# A nanobody against a Bradyrhizobium helix-turn-helix protein

The target is a helix-turn-helix protein from Bradyrhizobium.

Target sequence: MKAKSKSRIDGYVGARIRQSRVALNLNQEQLAKALGISFQQIQNYEKGANGVSAVRLFDICKILNVSLASMFPQDRSESSPRALTHFPADNRTNAA

Starting nanobody binder, numbered sequentially rather than by an antibody scheme: EVQLVESGGGLVQAGGSLRLSCVASGIKDFSPILAWYRQPPGNERDWVATIIDDSTNYADSVKGRFTVSRDNAKNTLYLQMNSLEPEDTATYYCWDNLRKIWGQGTLVTVSS

A model of the two together, with the target as the first chain:
């Protein structure tokens, strides 16, 4: 991942953090308080303006109780007969 | 096995109050994140309130009338519902986010 140019992965991760938080009906201040960081840092993570360190992302996932893998694009079986019992990509849908 | 059991529902007149309880069994500690949802007759389940540790958030339709709280020593989540309106009629469910489980629901009916 590129460190400073805002990357597609940083944007994806930020959107997934937002989706997971909104799904729990938490506002950004509540998530920030639970992590011990500023509201502005959460806002920047969710916009993809700042990359999220691995340690910080682990803590976010633990608090929200979501898998770390769910924060990244899923590419299993993309080459496969997707019909093999599964379907859609990500089950995170509340990215409003 | 882990179960959540809601109680305290019933029939109440508009303007009245009820206190719902959700008791967890089979665990030592509740999730840090707990929530109340409700399902009005013939409708989808709607969010009511969430608590994370001691911080609360509410749906706009219940702000100022409902209060969520928790008693970790008793593994119990509460919903105090005041100034009830007929539109609050629903089956109320609690949600434990750590375990991804719902309770069985308790019916609240508010008559005019």
């Amino acid at each position: 991942m590129k460190a400073k140019s805002k990357s597609r992965i940083d944007g994806y991760v930020g959107a997934r953090i937002r989706q997971s938080r909104v799904a729990l009906n938490l506002n950004q201040e509540q998530l920030a308080k639970a992590l011990g960081i500023s509201f502005q840092q959460i806002q920047n993570y969710e916009k993809g303006a700042n990359g999220v360190s691995a340690v910080r992302l682990f803590d976010i996932c633990k608090i929200l109780n979501v898998s770390l893998a769910s924060m990244f694009p899923q590419d299993r079986s993309e080459s496969s007969p997707r019909a093999l019992t599964h379907f859609p990509a990500d089950n995170r849908t509340n990215a409003a | 096995e882990v179960q959540l059991v809601e109680s305290g529902g019933g029939l109440v007149q508009a303007g009245g109050s009820l206190r719902l309880s959700c008791v967890a069994s089979g665990i030592k500690d509740f999730s840090p994140i707990l929530a109340w949802y409700r399902q009005p007759p013939g409708n989808e389940r709607d969010w009511v309130a969430t608590i994370i540790d001691d911080s609360t958030n509410y749906a706009d339709s219940v702000k100022g009338r409902f209060t969520v709280s928790r008693d970790n020593a008793k593994n119990t989540l509460y919903l105090q519902m005041n100034s009830l309106e007929p539109e609050d009629t629903a089956t109320y469910y609690c949600w434990d986010n750590l375990r991804k489980i719902w309770g069985q629901g308790t019916l609240v009916t508010v008559s005019s």

Every structure and outcome here is a computed prediction, and none rests on measurement.

## The CDR2 and CDR3 loops

Trial 1. With leucine in place of both Ser55 and Lys100, does the binder hold the target less well than the starting design, our reference?

Prediction: Yes, far less well. In the reference, Ser55 in CDR2 hydrogen-bonds to target Gln30, and Lys100 in CDR3 to the backbone of target Asn65. Leucine side chains can make neither bond. The variant has no reliable docked position, and either replacement could be responsible.

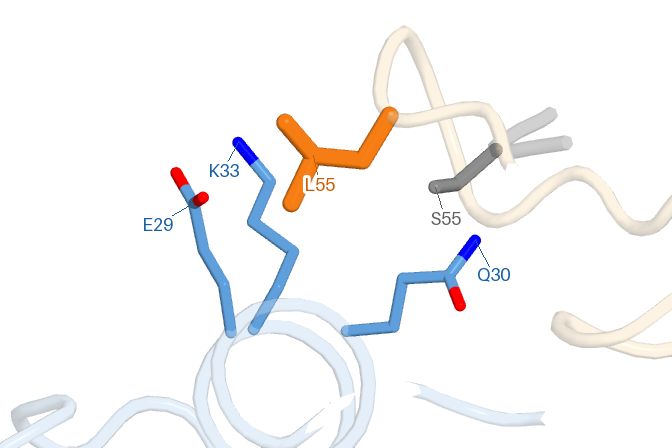
Leucine in place of Ser55 near target Gln30 and Lys33, with the old side chain gray, the new one orange and target residues blue. Dashes in these pictures mark polar contacts in a single prediction; some don't hold up in repeat predictions, and the text doesn't count them.

Trial 2. Is tyrosine in place of Thr50, with phenylalanine in place of Leu98, expected to enhance or reduce affinity?

Prediction: It should reduce it greatly. The binder's Thr50 hydrogen-bonds to the backbone of target Leu24, while Leu98 bonds through its own backbone to target Asn65. Aromatic rings may crowd these close approaches, though no trustworthy complex emerges to confirm it.

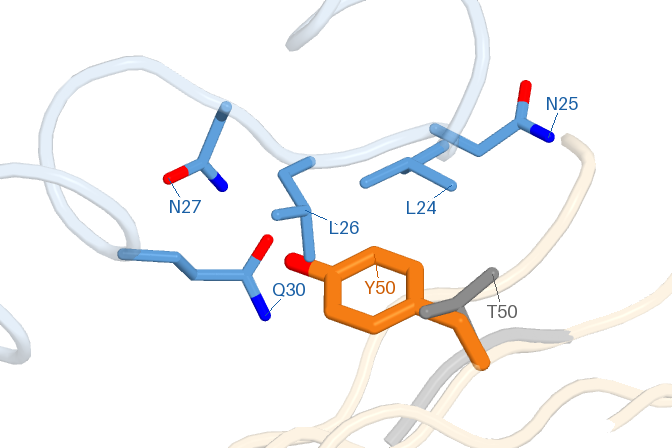
Tyrosine in place of Thr50, overlaid on the earlier pose near target Leu24 and Leu26.

Trial 3. Is the variant with asparagine in place of Ile52 better, worse or tied?

Prediction: Far worse. Ile52 in CDR2 rests against target Leu26, Gln30 and Ala34, a largely hydrophobic helical patch. This replacement alone leaves the binding mode uncertain, probably because a polar amide is costly to bury there.

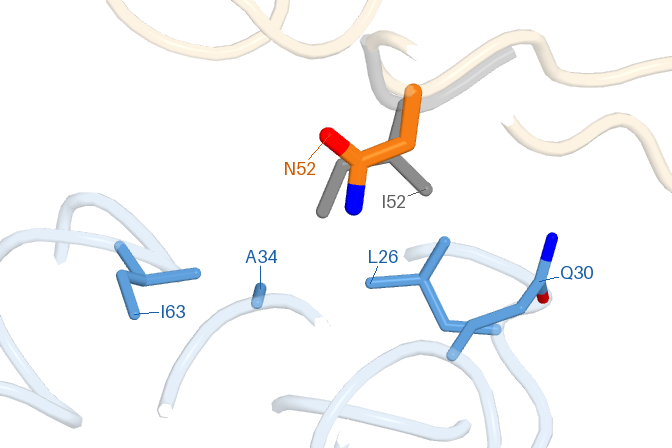
Asparagine in place of Ile52, overlaid on the earlier pose near target Leu26, Gln30 and Ala34.

## CDR1 and the edges of the interface

Trial 4. Should we worry about threonine in place of Ile33, with tryptophan in place of Asp54?

Prediction: Yes, binding worsens. The binder's Ile33 lies against target Ile63, which threonine only grazes. Asp54 forms a salt bridge with target Lys33, whereas tryptophan finds no lasting partner. The binder shifts, and its Asn97 and Lys100 lose hydrogen bonds to the target backbone.

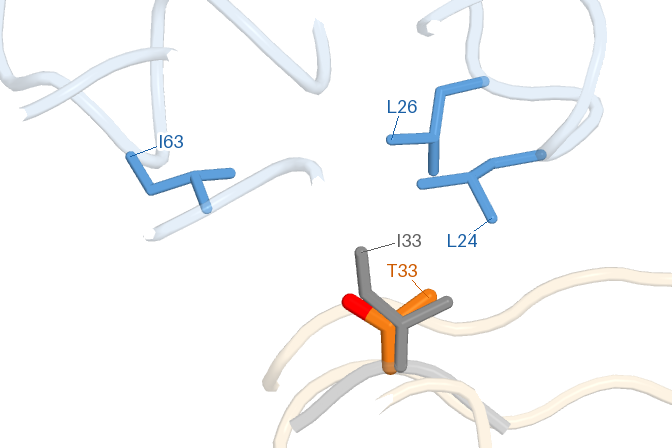
Threonine in place of Ile33, near target Leu24, Leu26 and Ile63.

Trial 5. Does valine in place of Ile33 make the association less stable?

Prediction: No, it becomes more stable. The smaller CDR1 side chain only brushes target Leu24 and Ile63, but the binder's Thr50 now packs against target Leu26, and Ser55 bonds to target Gln30 through its backbone instead of its side chain. Trimming a carbon may let CDR2 settle better. This variant becomes the reference.

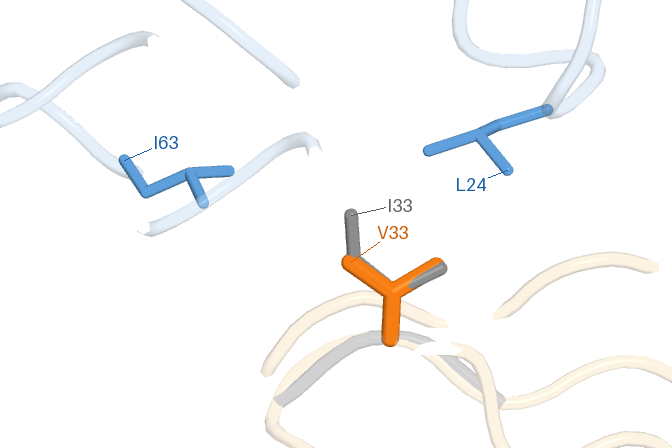
Valine in place of Ile33 near target Leu24 and Ile63, with the old binder overlaid on the new pose.

Trial 6. With tyrosine in place of Thr56 and histidine in place of Ile101, does the binder hold less well than the reference?

Prediction: Yes, less well. Tyrosine skims target Gln30 as threonine does, and histidine loses isoleucine's faint touch on target Asn94. The binder's Ser55 reverts to a side-chain bond with target Gln30. These small differences do not clearly explain the loss.

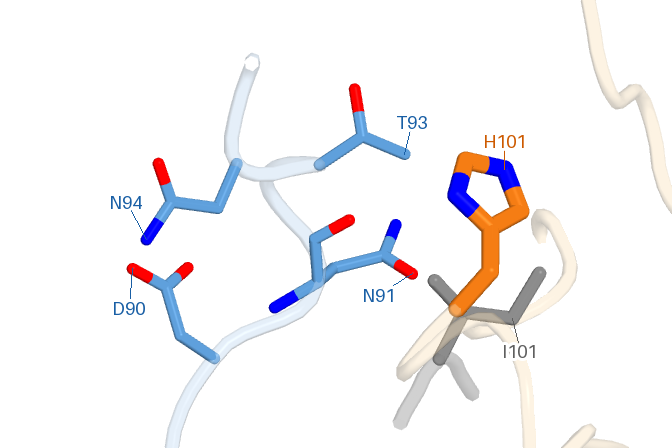
Histidine in place of Ile101, near target Thr93 and Asn94.

## Hydrogen bonds to the target's loops

Trial 7. Is threonine in place of Asp53, with valine in place of Asn57, expected to enhance or reduce affinity?

Prediction: It should reduce it sharply, leaving no dependable docking. The binder's Asp53 hardly reaches target Ala34, but Asn57 hydrogen-bonds to the backbone of target Asn25. Valine cannot supply that bond, which makes it the likelier, though unproven, cause.

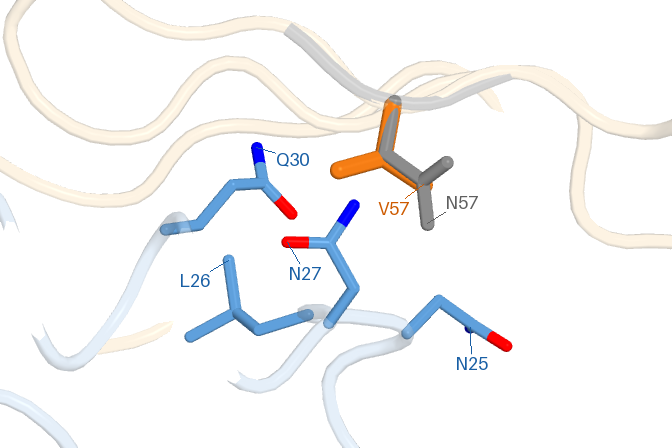
Valine in place of Asn57, overlaid on the earlier pose near target Asn25 and Asn27.

Trial 8. With leucine in place of Asn97 and asparagine in place of Ile101, is the variant better, worse or tied?

Prediction: Far worse, with no settled pose. Asn97 in CDR3 packs against target Leu24, hydrogen-bonds to the backbone of target Leu64, and uses its own backbone to bond to target Asn65. Leucine is similar in size but lacks the amide. That probably matters more than the change at the binder's peripheral Ile101.

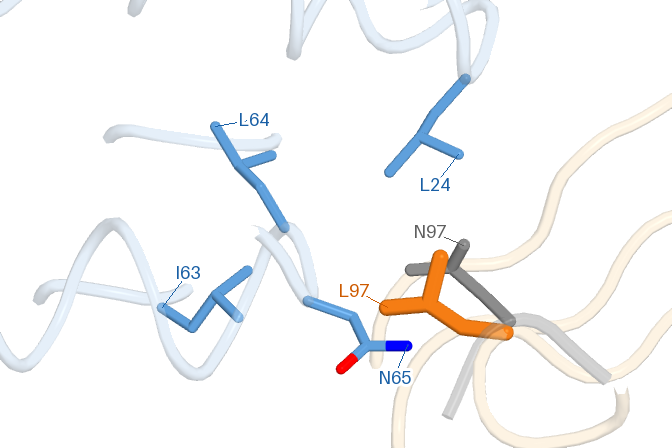
Leucine in place of Asn97, overlaid on the earlier pose near target Leu24, Leu64 and Asn65.

Trial 9. Is tyrosine in place of Thr50, with aspartate in place of Lys100, cause for concern?

Prediction: Yes, binding worsens greatly and the docking becomes uncertain. The binder's Thr50 now both bonds to target Leu24 and packs against target Leu26, while Lys100 only grazes target Asn65. Tyrosine at 50 recurs from trial 2, suggesting a lack of room, although the charge reversal may also contribute.

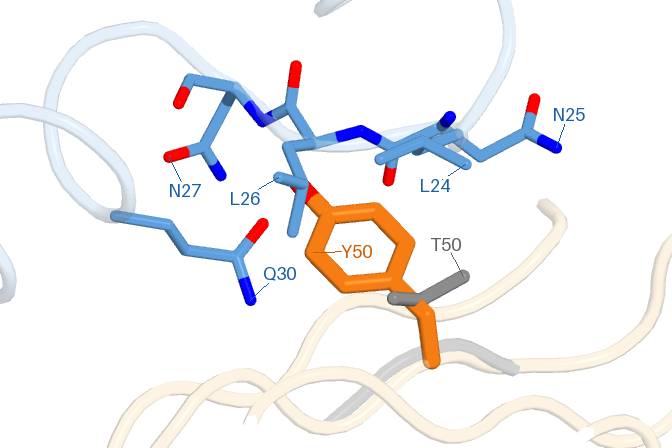
Tyrosine in place of Thr50, overlaid on the earlier pose near target Leu24, Asn25 and Leu26.

## The CDR2 turn and its CDR3 neighbours

Trial 10. Does alanine in place of Ser55 make the association less stable?

Prediction: No, stability is about the same. Alanine keeps the backbone hydrogen bond to target Gln30 and packs against that residue, so the hydroxyl seems dispensable. The binder's Thr50 gains a backbone bond to target Gln30, and Asn57 meets target Asn27, without clear benefit. The reference keeps serine.

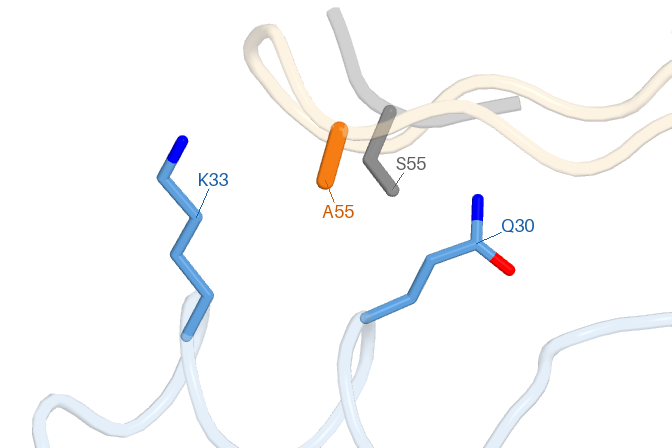
Alanine in place of Ser55, near target Gln30 and Lys33.

Trial 11. With tyrosine in place of Ser55, does the binder hold less well than the reference?

Prediction: Yes, far less well, and it cannot be placed reliably. Serine's backbone bond holds this position close to target Gln30. Since alanine is tolerated, bulk is the likely problem, which would also fit the leucine of trial 1.

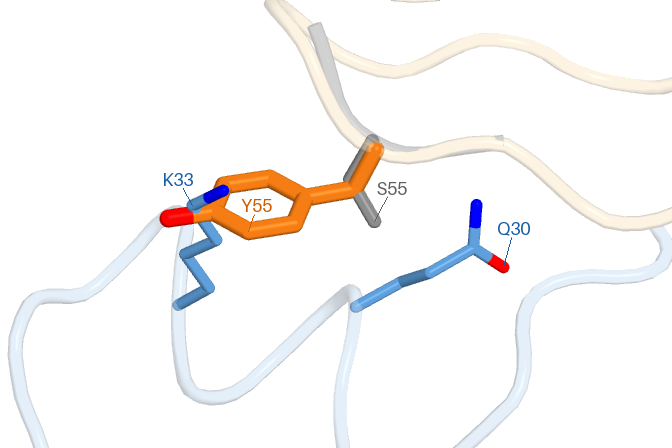
Tyrosine in place of Ser55, overlaid on the earlier pose near target Gln30 and Lys33.

Trial 12. Is asparagine in place of Asp53, with serine in place of Asn97, expected to enhance or reduce affinity?

Prediction: It should reduce it. Binder position 53 loses only a faint contact with target Ala34. Serine at 97 merely brushes target Leu24 and Asn65, without asparagine's hydrogen bonds, and new packing of the binder's Thr50 against target Asn25 does not compensate. Serine is polar but probably too short.

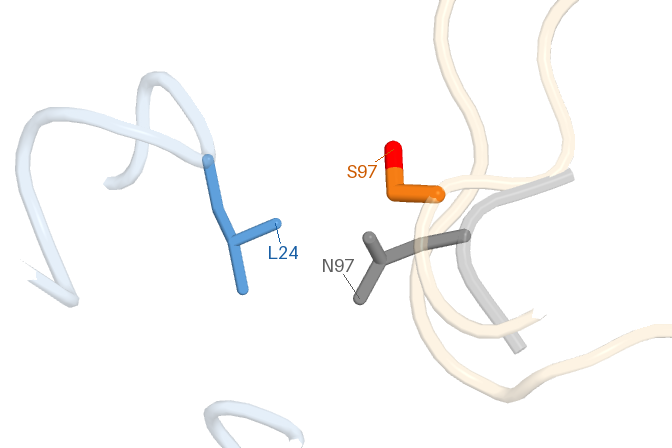
Serine in place of Asn97 near target Leu24, with the old binder overlaid on the new pose.

Trial 13. With glycine in place of Asp54 and methionine in place of Arg99, is the variant better, worse or tied?

Prediction: Worse. Glycine gives up the salt bridge to target Lys33, and the binder shifts. Neither residue at binder position 99 keeps contact with the target, so the lost charge pair, or glycine's added flexibility, is the more plausible cause.

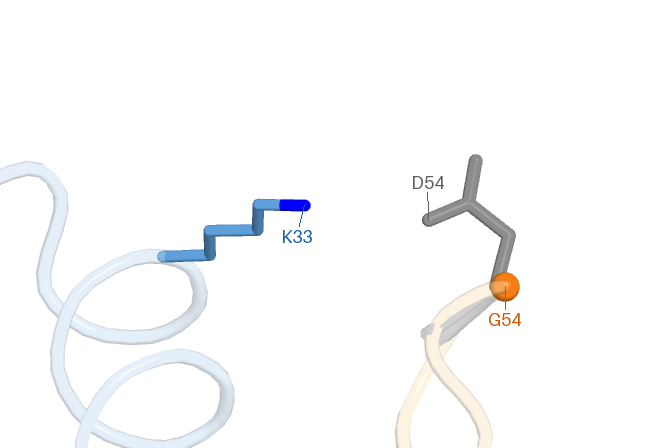
Glycine in place of Asp54, near target Lys33.

Trial 14. Should we worry about tyrosine in place of Asn57, with leucine in place of Asn97?

Prediction: Yes, binding is far weaker, with no credible pose. The two binder amides bond to the target backbone at Asn25 and Leu64 respectively. Removing both plausibly releases CDR2 and CDR3 together, but their shares cannot be separated.

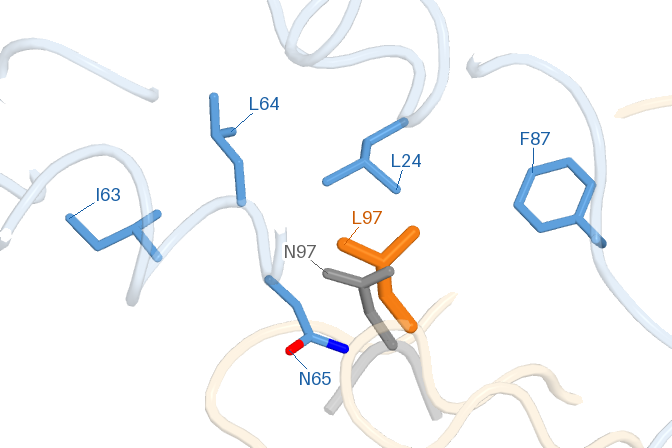
Leucine in place of Asn97, overlaid on the earlier pose near target Leu24, Ile63, Leu64 and Asn65.

Trial 15. Does asparagine in place of Ser55, with leucine in place of Thr56, make the association less stable?

Prediction: Yes, it becomes less stable. Binder position 55 keeps its backbone bond to target Gln30, position 56 still grazes that residue, and Thr50 gains a backbone bond to it. However, neighbouring Asp54 loses its salt bridge with target Lys33, perhaps because the larger side chains disturb the turn.

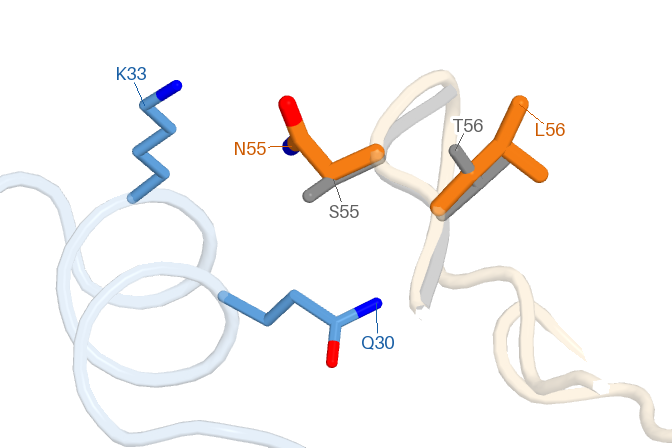
Asparagine in place of Ser55 and leucine in place of Thr56, near target Gln30 and Lys33.

Trial 16. With alanine in place of Ser55 and proline in place of Thr56, does the binder hold less well than the reference?

Prediction: No, it binds better. Both positions keep their contacts with target Gln30, and the binder's Thr50 adds a backbone bond to it. Alanine alone gives that bond too, yet ties, so proline appears to make the difference, possibly by stiffening the turn. Both replacements enter the reference.

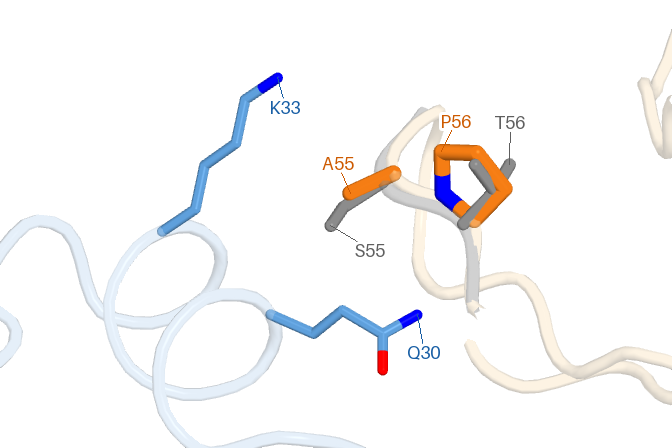
Alanine in place of Ser55 and proline in place of Thr56 near target Gln30 and Lys33, with the old binder overlaid on the new pose.

## The hydrophobic patch and its rim

Trial 17. Is leucine in place of Ile52, with arginine in place of Lys100, expected to enhance or reduce affinity?

Prediction: It should enhance it. Leucine keeps isoleucine's packing against target Leu26, Gln30 and Ala34 and also reaches target Ile63. Arginine hydrogen-bonds to the backbone of target Asn65, which lysine only grazes. Each preserves the old chemistry with a different reach, and either may drive the gain. The reference takes both.

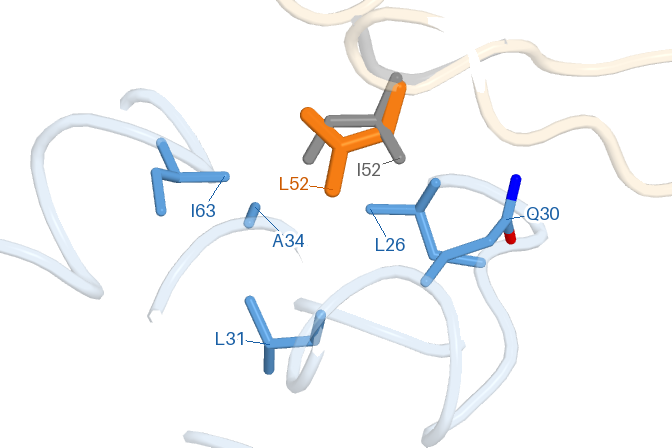
Leucine in place of Ile52, near target Leu26, Gln30, Ala34 and Ile63.

Trial 18. With aspartate in place of Thr50 and phenylalanine in place of Leu98, is the variant better, worse or tied?

Prediction: Far worse, with no reliable complex. The binder's Thr50 bonds to the backbone of target Leu24 and packs against target Leu26. Aspartate cannot normally donate a side-chain hydrogen bond and would put charge beside those leucines. Phenylalanine, shared with trial 2, may also disturb the binder's backbone bond to target Asn65.

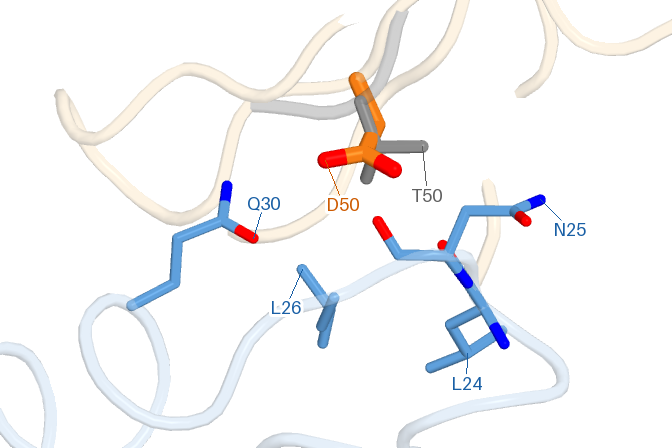
Aspartate in place of Thr50, overlaid on the earlier pose near target Leu24 and Leu26.

## What the target asks of a binder

The best design comes from trial 17 and carries Val33, Leu52, Ala55, Pro56 and Arg100. Its interface is modelled with confidence, and it is predicted to bind far better than the starting design.

Final sequence: EVQLVESGGGLVQAGGSLRLSCVASGIKDFSPVLAWYRQPPGNERDWVATILDDAPNYADSVKGRFTVSRDNAKNTLYLQMNSLEPEDTATYYCWDNLRRIWGQGTLVTVSS

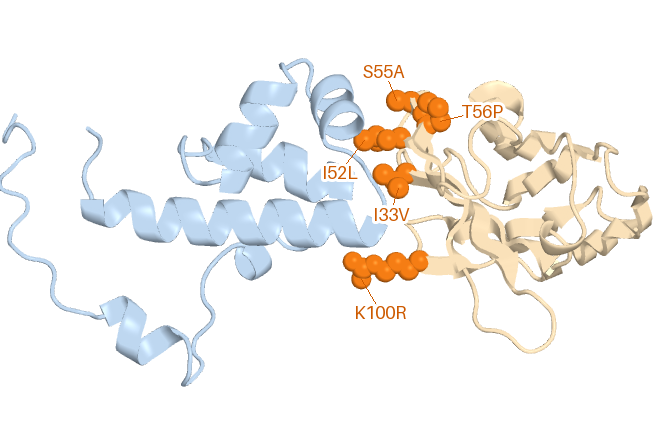
The final complex, with the target pale blue, the binder pale orange and side chains that differ from the start as orange spheres.

The predictions favor an aliphatic side chain at binder position 52, covering target Leu26, Gln30, Ala34 and Ile63. Around it they favor precise hydrogen bonds to the target backbone: from Thr50 to Leu24, Asn57 to Asn25, Asn97 to Leu64 and Arg100 to Asn65. The binder's Leu98 adds a backbone bond to target Asn65, and its framework Trp47, never varied, packs against target Asn25.

They also favor a compact valine at binder position 33, an acid at 54 facing target Lys33, and a small residue at 55 followed by proline. The clearest things to avoid are a polar amide at 52 and bulk at 55. Paired replacements also argue, less directly, against rings at 50 or 98, charge at 50, and giving up either asparagine or the salt bridge.